# Fitting a minibinder to a bacterial phosphoglycolate phosphatase

The site considered here on bacterial phosphoglycolate phosphatase poses a mixed chemical problem. Its helices carry arginines close to acidic side chains, along with a phenylalanine and a proline, and an adjoining loop offers backbone groups for hydrogen bonding. A binder has to cover the nonpolar patches while finding partners for the polar groups among them. All structures and outcomes described here come from computation rather than measurement.

The target sequence is: MYKNVIFDLDGTLLNTLEDLAAAVNWVCAQHGWPAHRVEEYKYFVGNGAPKLLERVVPPEVEITEELRRVTLEEFTERYNAHKEDKTTAYPGMPKAVRQLREAGLTLAVLSNKPHDAAFPVVERYYPGVFHAVQGALPGVPVKPDPTLLHRLMGELGAAADDTLFVGDSSVDIRTAKNGGLTSCGVLWGFRTRRELEEEGADFIAETARELVELILA

The starting minibinder, 69 residues long, is: DLYVRKLEELMREFNRAYEELGSASDEEYEKMLALYRRYREKLEENPEKGDEFIREFRRELREVVRAAR

Predicted complex (target, then binder):
Amino acid sequence: MYKNVIFDLDGTLLNTLEDLAAAVNWVCAQHGWPAHRVEEYKYFVGNGAPKLLERVVPPEVEITEELRRVTLEEFTERYNAHKEDKTTAYPGMPKAVRQLREAGLTLAVLSNKPHDAAFPVVERYYPGVFHAVQGALPGVPVKPDPTLLHRLMGELGAAADDTLFVGDSSVDIRTAKNGGLTSCGVLWGFRTRRELEEEGADFIAETARELVELILA
Amino acid sequence: DLYVRKLEELMREFNRAYEELGSASDEEYEKMLALYRRYREKLEENPEKGDEFIREFRRELREVVRAAR
Repeated sequence: MYKNVIFDLDGTLLNTLEDLAAAVNWVCAQHGWPAHRVEEYKYFVGNGAPKLLERVVPPEVEITEELRRVTLEEFTERYNAHKEDKTTAYPGMPKAVRQLREAGLTLAVLSNKPHDAAFPVVERYYPGVFHAVQGALPGVPVKPDPTLLHRLMGELGAAADDTLFVGDSSVDIRTAKNGGLTSCGVLWGFRTRRELEEEGADFIAETARELVELILA
Repeated sequence: DLYVRKLEELMREFNRAYEELGSASDEEYEKMLALYRRYREKLEENPEKGDEFIREFRRELREVVRAAR
């Protein structure tokens, strides 16, 4: 049925929460701002690095363009040096994507993580499995805007009616809708079943095995 | 970033060889993956030698595909 699967990265393929939280909390420390708990970052992550950093600025601090630029540079340098410290693949997912590849499906990643950070971590944890990996590019809208989704699909030769979008948040479900794709929300990532259902996920998977069974059914 | 650009080229070479092979056995896949990891390490250490490493990687991958036939 499906010929193509496009995956989100953070919260879907890789548990990156602790490394993201550590890098942003380091930035907070440089500016004298309070740190946030790791669990809070589940709700800060997903809309790109600029938005992530905006969300941790204390309410009494004015967010200027200079502050946006400085914090983004600080985060980028810090995160890139530490992005693999605690990051792991979710249980069963490396085996699942290999099974899909062996079944002849085209596999890709679409992430709001900056491309230069996203590409190496995908290839470290999922080497030789994905046909394409696309992270965020400067000046190009991120998910849920379909611009990069359409570019990726064009690169893959993928048609909307045989392509599944898999992700762990409403951003991914909305991206699939904006691109005319069927969506599958996963429950092992950052966000809740309620969020995925409220955004209208076409399918929900609780485990990597269930995801494979759904795709190959 | 030069490393990322060359890593992207490395991935494309891997995918091309995998598709040429068609259906890889677990043993064949692991051989290809071991090569991929080794050349990724070489690229990470010396990205300026990237074109040389990619040519060597392509050659070794072609031998794996050829041996499988």

In the starting complex, the binder's first helix runs across target Asp116, Phe119 and Pro120 and continues toward target Arg101. Its second helix meets target Arg98, Pro127, Glu123 and Arg124. Each mutant is made from the best design so far and compared with it.

## The first helix beside target Phe119

Changing binder Met11 to His is expected to help. Methionine lies against target Phe119, Glu123 and His131. Histidine keeps the contacts with Phe119 and Glu123 and adds a hydrogen bond to the backbone of target Phe130. Its ring can both pack and hydrogen bond, which probably suits a spot where an aromatic side chain adjoins polar backbone. Elsewhere, binder Arg5 gains a salt bridge with target Asp116, and binder Tyr18 gains hydrogen bonds to target Arg98 and Glu102. His11 is carried forward.

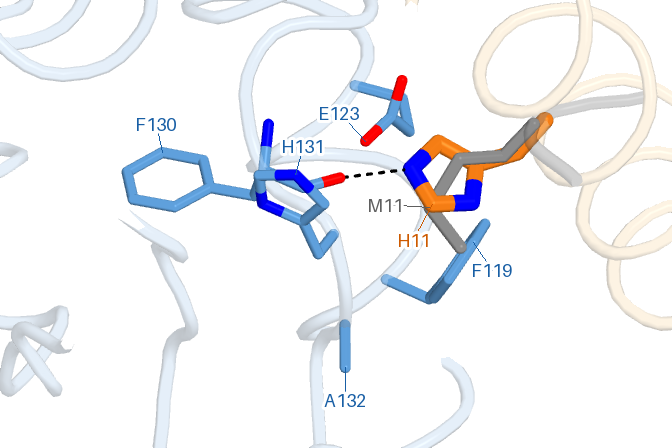
Binder Met11 to His near target Phe119, Glu123, Phe130 and His131, with the old side chain in gray, the new one in orange and target residues in blue. Dashes in these pictures mark polar contacts in a single prediction; some don't hold up in repeat predictions, and the text doesn't count them.

## Around target Pro127 and Arg98

The mutant combining binder Tyr29 to His with Leu33 to Val ranks lower. Tyr29 rests on target Arg98 and hydrogen bonds to the backbone of target Pro127. The shorter histidine keeps only the contact with Arg98, while Val33 still touches Pro127 as leucine does. Hydrogen bonds from binder Tyr18, Ser23 and Ala24 to the target also disappear. The loss of tyrosine's reach is a plausible cause, though the two changes cannot be separated.

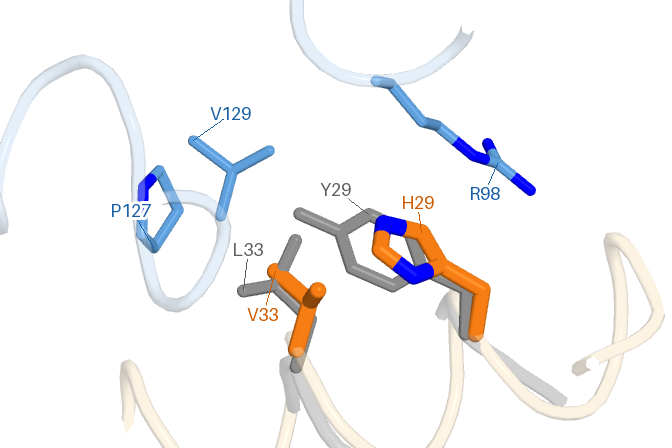
Binder Tyr29 to His and Leu33 to Val, with target Arg98, Pro127 and Val129.

With binder Phe14 to Tyr and Leu33 to Phe together, predicted affinity decreases sharply. The original side chains lie against target Gly128 and Pro127, respectively, and the mutant has no reliable modelled placement. Both replacements are larger, so crowding against this loop is possible, but there are no new contacts to confirm it.

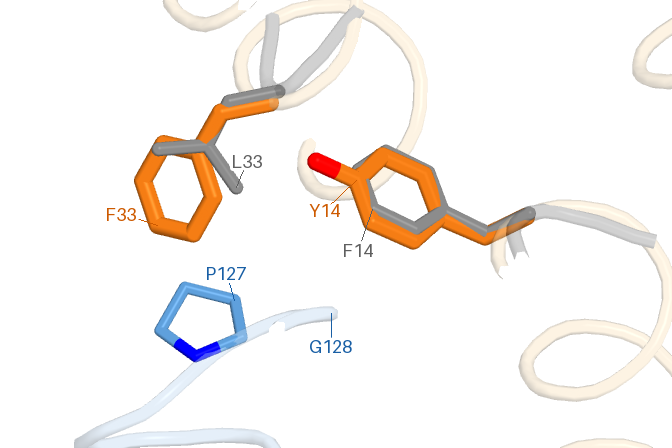
Binder Leu33 to Phe and Phe14 to Tyr, superimposed on the earlier design's pose beside target Pro127 and Gly128.

Binder Asp1 to Glu, paired with Ala24 to Ser, is predicted to be harmful. At the chain's start, either acid only grazes target Asp116. In the loop between the binder's helices, the Ala24 backbone hydrogen bonds to target Arg98 and Glu102, whereas Ser24 makes no lasting contact. Binder Asn15 and Tyr18 also lose hydrogen bonds, and a new salt bridge from binder Glu30 to Arg98 apparently does not compensate. The pattern suggests a shifted loop, without isolating either change.

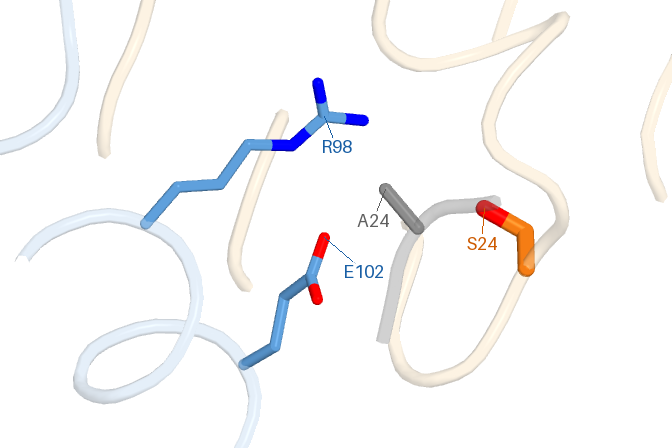
Binder Ala24 to Ser, with target Arg98 and Glu102.

Changing binder Arg37 to Tyr makes the design far less likely to bind, by the model. This second-helix arginine only brushes target Pro127, yet with tyrosine the complex cannot be placed with confidence. So light a contact does not explain so large an effect.

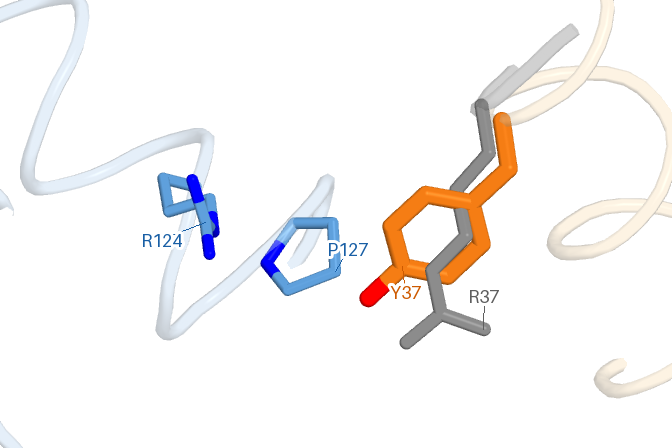
Binder Arg37 to Tyr, with target Arg124 and Pro127.

## The face toward target Arg101

Binder Glu19 to Arg ranks far lower. The glutamate, on the first helix, forms a salt bridge with target Arg101 and a hydrogen bond to target His131. No dependable arrangement emerges for the mutant. Reversing the charge would remove the salt bridge and bring two positive groups together, a likely reason for the drop.

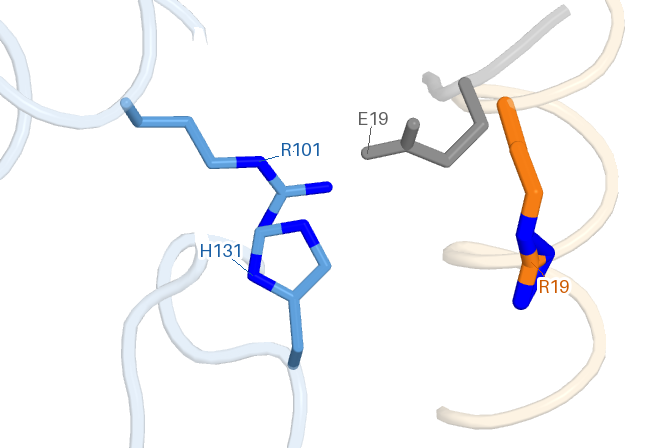
Binder Glu19 to Arg, with target Arg101 and His131.

When binder Asn15 to Gln is combined with Ser25 to Thr, predicted affinity increases greatly. Asn15 hydrogen bonds to target Arg101 and the backbone of target Phe130. Glutamine, one carbon longer, keeps the bond to Arg101 and switches to the backbone of target Gly128. That may be a better arrangement, since binder His11 already engages Phe130. In the loop, Ser25 skims target Arg98 and Thr25 has no persistent contact, while binder Tyr18 loses its hydrogen bonds to target Arg98 and Glu102. The contacts point toward glutamine, but threonine could act through the loop's shape. Both changes enter the best design so far.

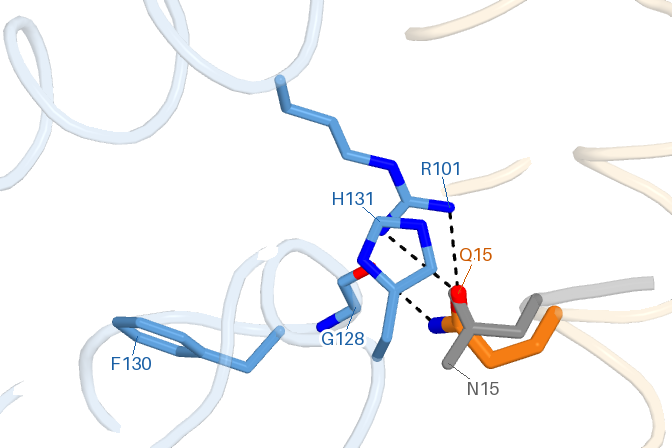
Binder Asn15 to Gln, with target Arg101, Gly128, Phe130 and His131.

## The second helix and the loop before it

On this new background, binder Arg37 to Tyr is expected to hurt badly. Here the tyrosine sits against target Pro127, which arginine hardly reaches, and binder Tyr18 regains its hydrogen bonds. These added contacts leave the result unexplained. With the same direction seen on two backgrounds, arginine may be contributing through its charge or its support of the helix.

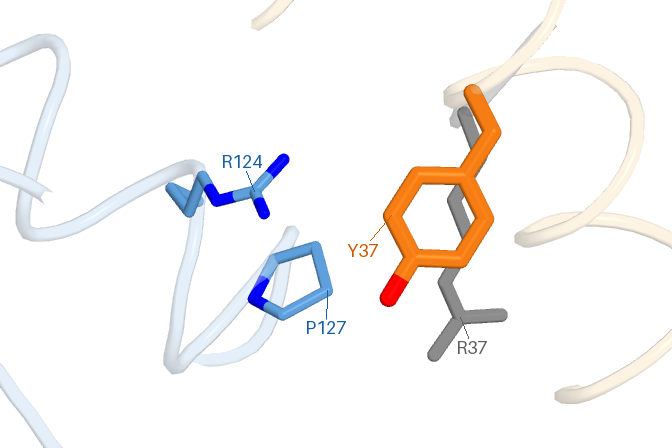
Binder Arg37 to Tyr in the design carrying Gln15 and Thr25, with target Arg124 and Pro127.

Binder Ser23 to Lys is predicted to be harmless, leaving the ranking about the same. Neither side chain holds a contact with the target in this comparison, so the added charge probably faces solvent. Serine stays.

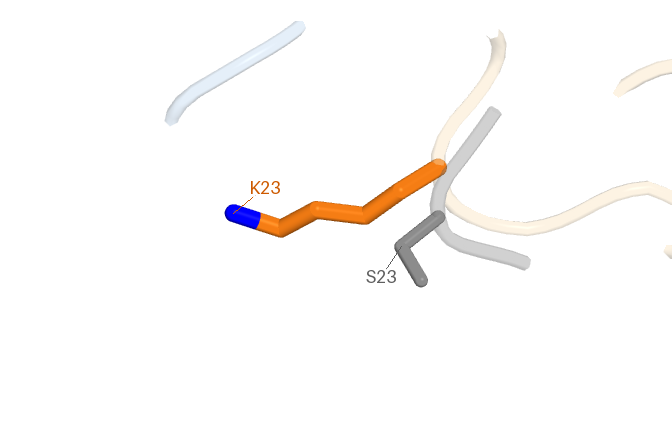
Binder Ser23 to Lys, with no target residue near enough to be drawn.

## Along target His115 to Glu123

The mutant with binder Glu8 to Pro and Tyr18 to Phe is much less likely to bind, by the model. Glu8 hydrogen bonds to target His115 and leans on target Phe119, while Tyr18 lies along target Arg101. The mutant's position on the target is uncertain. Proline lacks the backbone NH that a helix needs and may distort the first helix, and phenylalanine lacks the hydroxyl that can reach target Arg98 and Glu102. Either could contribute.

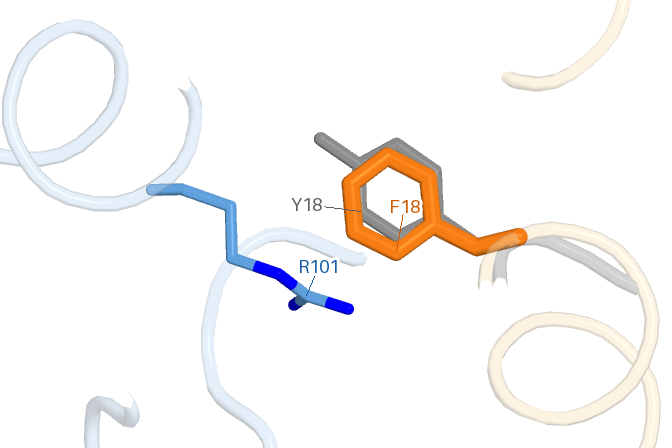
Binder Tyr18 to Phe, superimposed on the earlier design's pose beside target Arg101.

Changing binder His11 to Asn lowers predicted affinity. In the best design so far, histidine contacts target Phe119, Glu123 and His131 and hydrogen bonds to the Phe130 backbone. Asparagine still touches Phe119, but bonds to Glu123 instead and loses His131. Polarity alone therefore seems insufficient, and the ring's size and the partner it reaches probably both matter.

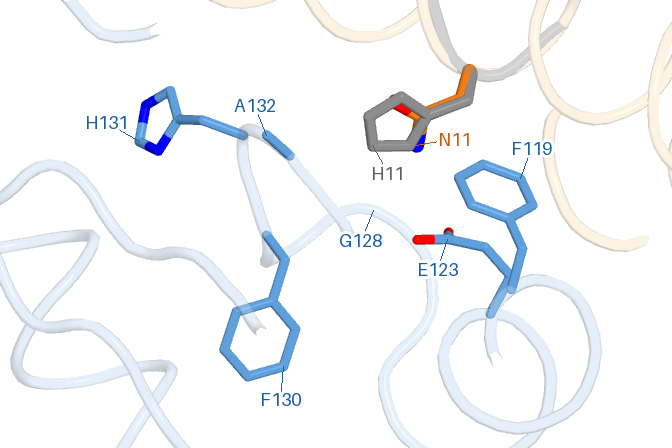
Binder His11 to Asn, with target Phe119, Glu123, Phe130 and His131.

Binder Val4 to Ile together with Glu8 to Met is predicted to be very harmful. Valine fits against target Asp116 and Pro120, while isoleucine keeps only Pro120. Methionine preserves the contact with target Phe119 but gives up glutamate's hydrogen bond to target His115. Binder Tyr18, Ser23 and Ala24 gain hydrogen bonds at the far end of the site. Extra hydrophobic bulk appears to be a poor exchange for the contacts lost here.

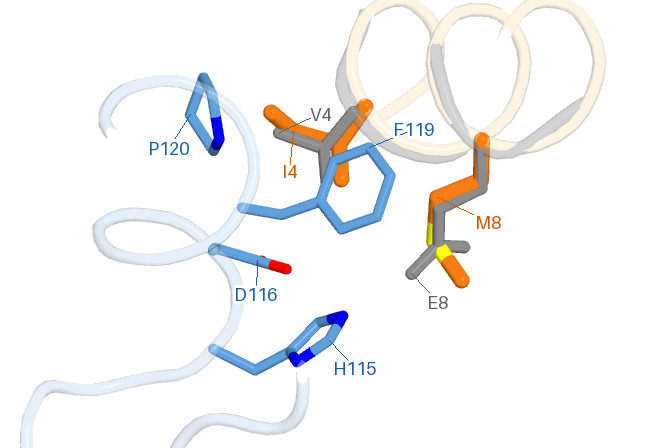
Binder Val4 to Ile and Glu8 to Met, with target His115, Asp116, Phe119 and Pro120.

A mutant carrying binder Val4 to Tyr and Glu8 to Val ranks far lower, and the model cannot settle on a complex. Tyrosine may be too large for valine's place against target Asp116 and Pro120. Valine at position 8 cannot hydrogen bond to target His115 and favors helices less than glutamate does. Their separate effects are unknown.

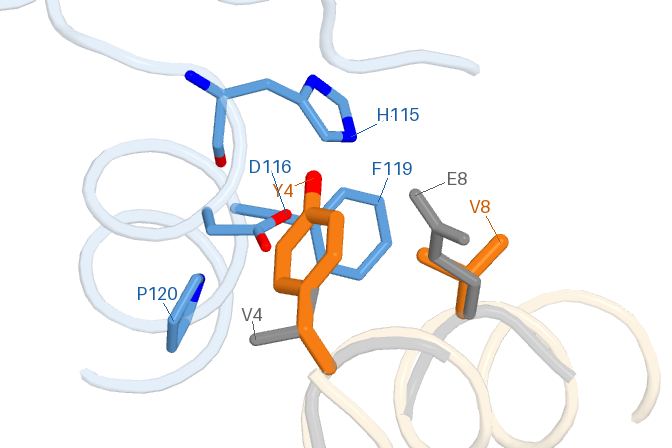
Binder Val4 to Tyr and Glu8 to Val, superimposed on the earlier design's pose beside target His115, Asp116, Phe119 and Pro120.

For binder Val4 to His with His11 to Tyr, predicted affinity decreases steeply. His4 makes only glancing contact with target Asp116 and Pro120. Tyr11 keeps target Phe119, Glu123 and the Phe130 backbone bond, and trades His131 for packing and a backbone hydrogen bond at target Gly128. Meanwhile, binder Leu7 leaves Pro120, and binder Arg40 loses its bond to the Glu123 backbone. The larger side chains may lift the start of the helix off the target, outweighing the local gains.

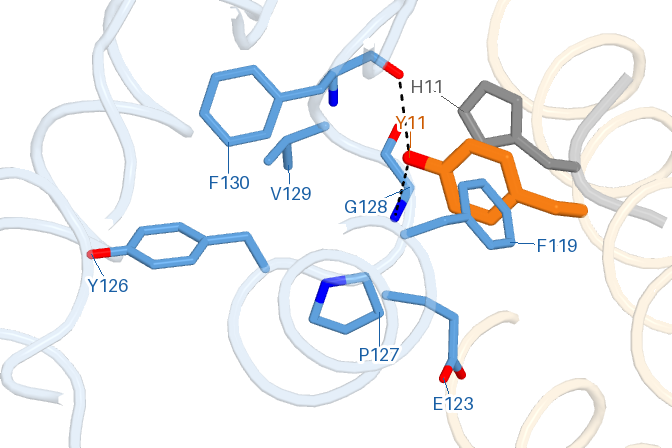
Binder His11 to Tyr, with target Phe119, Glu123, Gly128 and Phe130.

## The second helix near target Arg124

Binder Leu33 to Ala combined with Arg40 to Met ranks higher. Alanine still touches target Pro127 despite its small size. Arg40 hydrogen bonds to the backbone of target Glu123, but also presses against the like-charged target Arg124. Methionine gives up that bond and lies against Glu123 without the repulsion. Binder Tyr18 regains its hydrogen bonds to target Arg98 and Glu102, and binder Ser23 bonds to Glu102. Relief of repulsion and a closer fit at Pro127 are both plausible, and neither is tested alone. Both changes are kept.

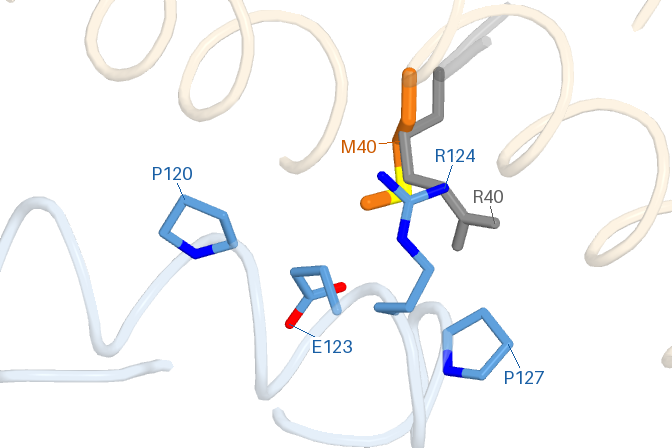
Binder Arg40 to Met, with target Pro120, Glu123, Arg124 and Pro127.

## What the target asks of a binder

This last mutant is the best design overall. It carries His11, Gln15, Thr25, Ala33 and Met40, ranks far higher than the start, and has a confidently predicted interface.

Its sequence is: DLYVRKLEELHREFQRAYEELGSATDEEYEKMAALYRRYMEKLEENPEKGDEFIREFRRELREVVRAAR

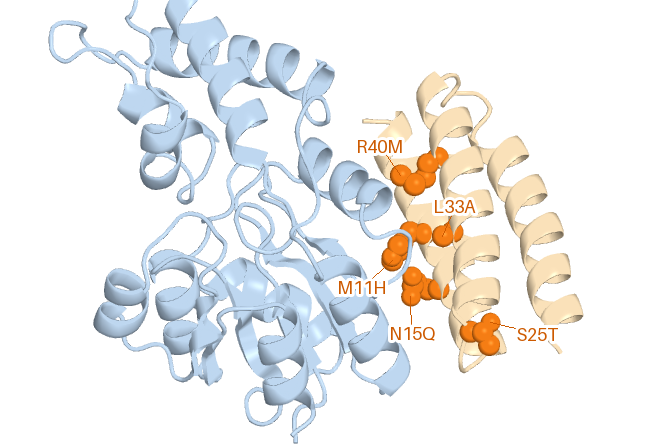
The whole final complex, with the target in pale blue, the binder in pale orange and side chains that differ from the start as orange spheres.

On the binder's first helix, the predictions favor compact nonpolar contact from Val4 and Leu7 around target Pro120, followed by side chains that can both pack and hydrogen bond. Glu8 serves target His115 and Phe119, and His11 links Phe119 to the Phe130 backbone. Phe14 covers target Gly128, Gln15 spans its backbone and target Arg101, and position 19 is better acidic than basic. Tyr18 lies along Arg101, though its hydrogen bonds come and go in higher and lower ranking mutants alike.

Beyond that helix, the favored design meets target Arg98 with the backbone of binder Ala24 and Thr25, a salt bridge from Asp26 and the ring of Tyr29. It places small Ala33 on target Pro127, and Tyr36 and neutral Met40 on target Glu123. Binder Arg37 now hydrogen bonds to the backbone of target Arg124, whose charge pairs with binder Glu44.

The predictions argue most directly against arginine at binder position 19, tyrosine at 37 and asparagine at 11. With less certainty, because these changes come in pairs, they also disfavor enlarging Val4, replacing Glu8, shortening Tyr29, adding bulk against target Pro127 and Gly128, and setting a positive charge against target Arg124.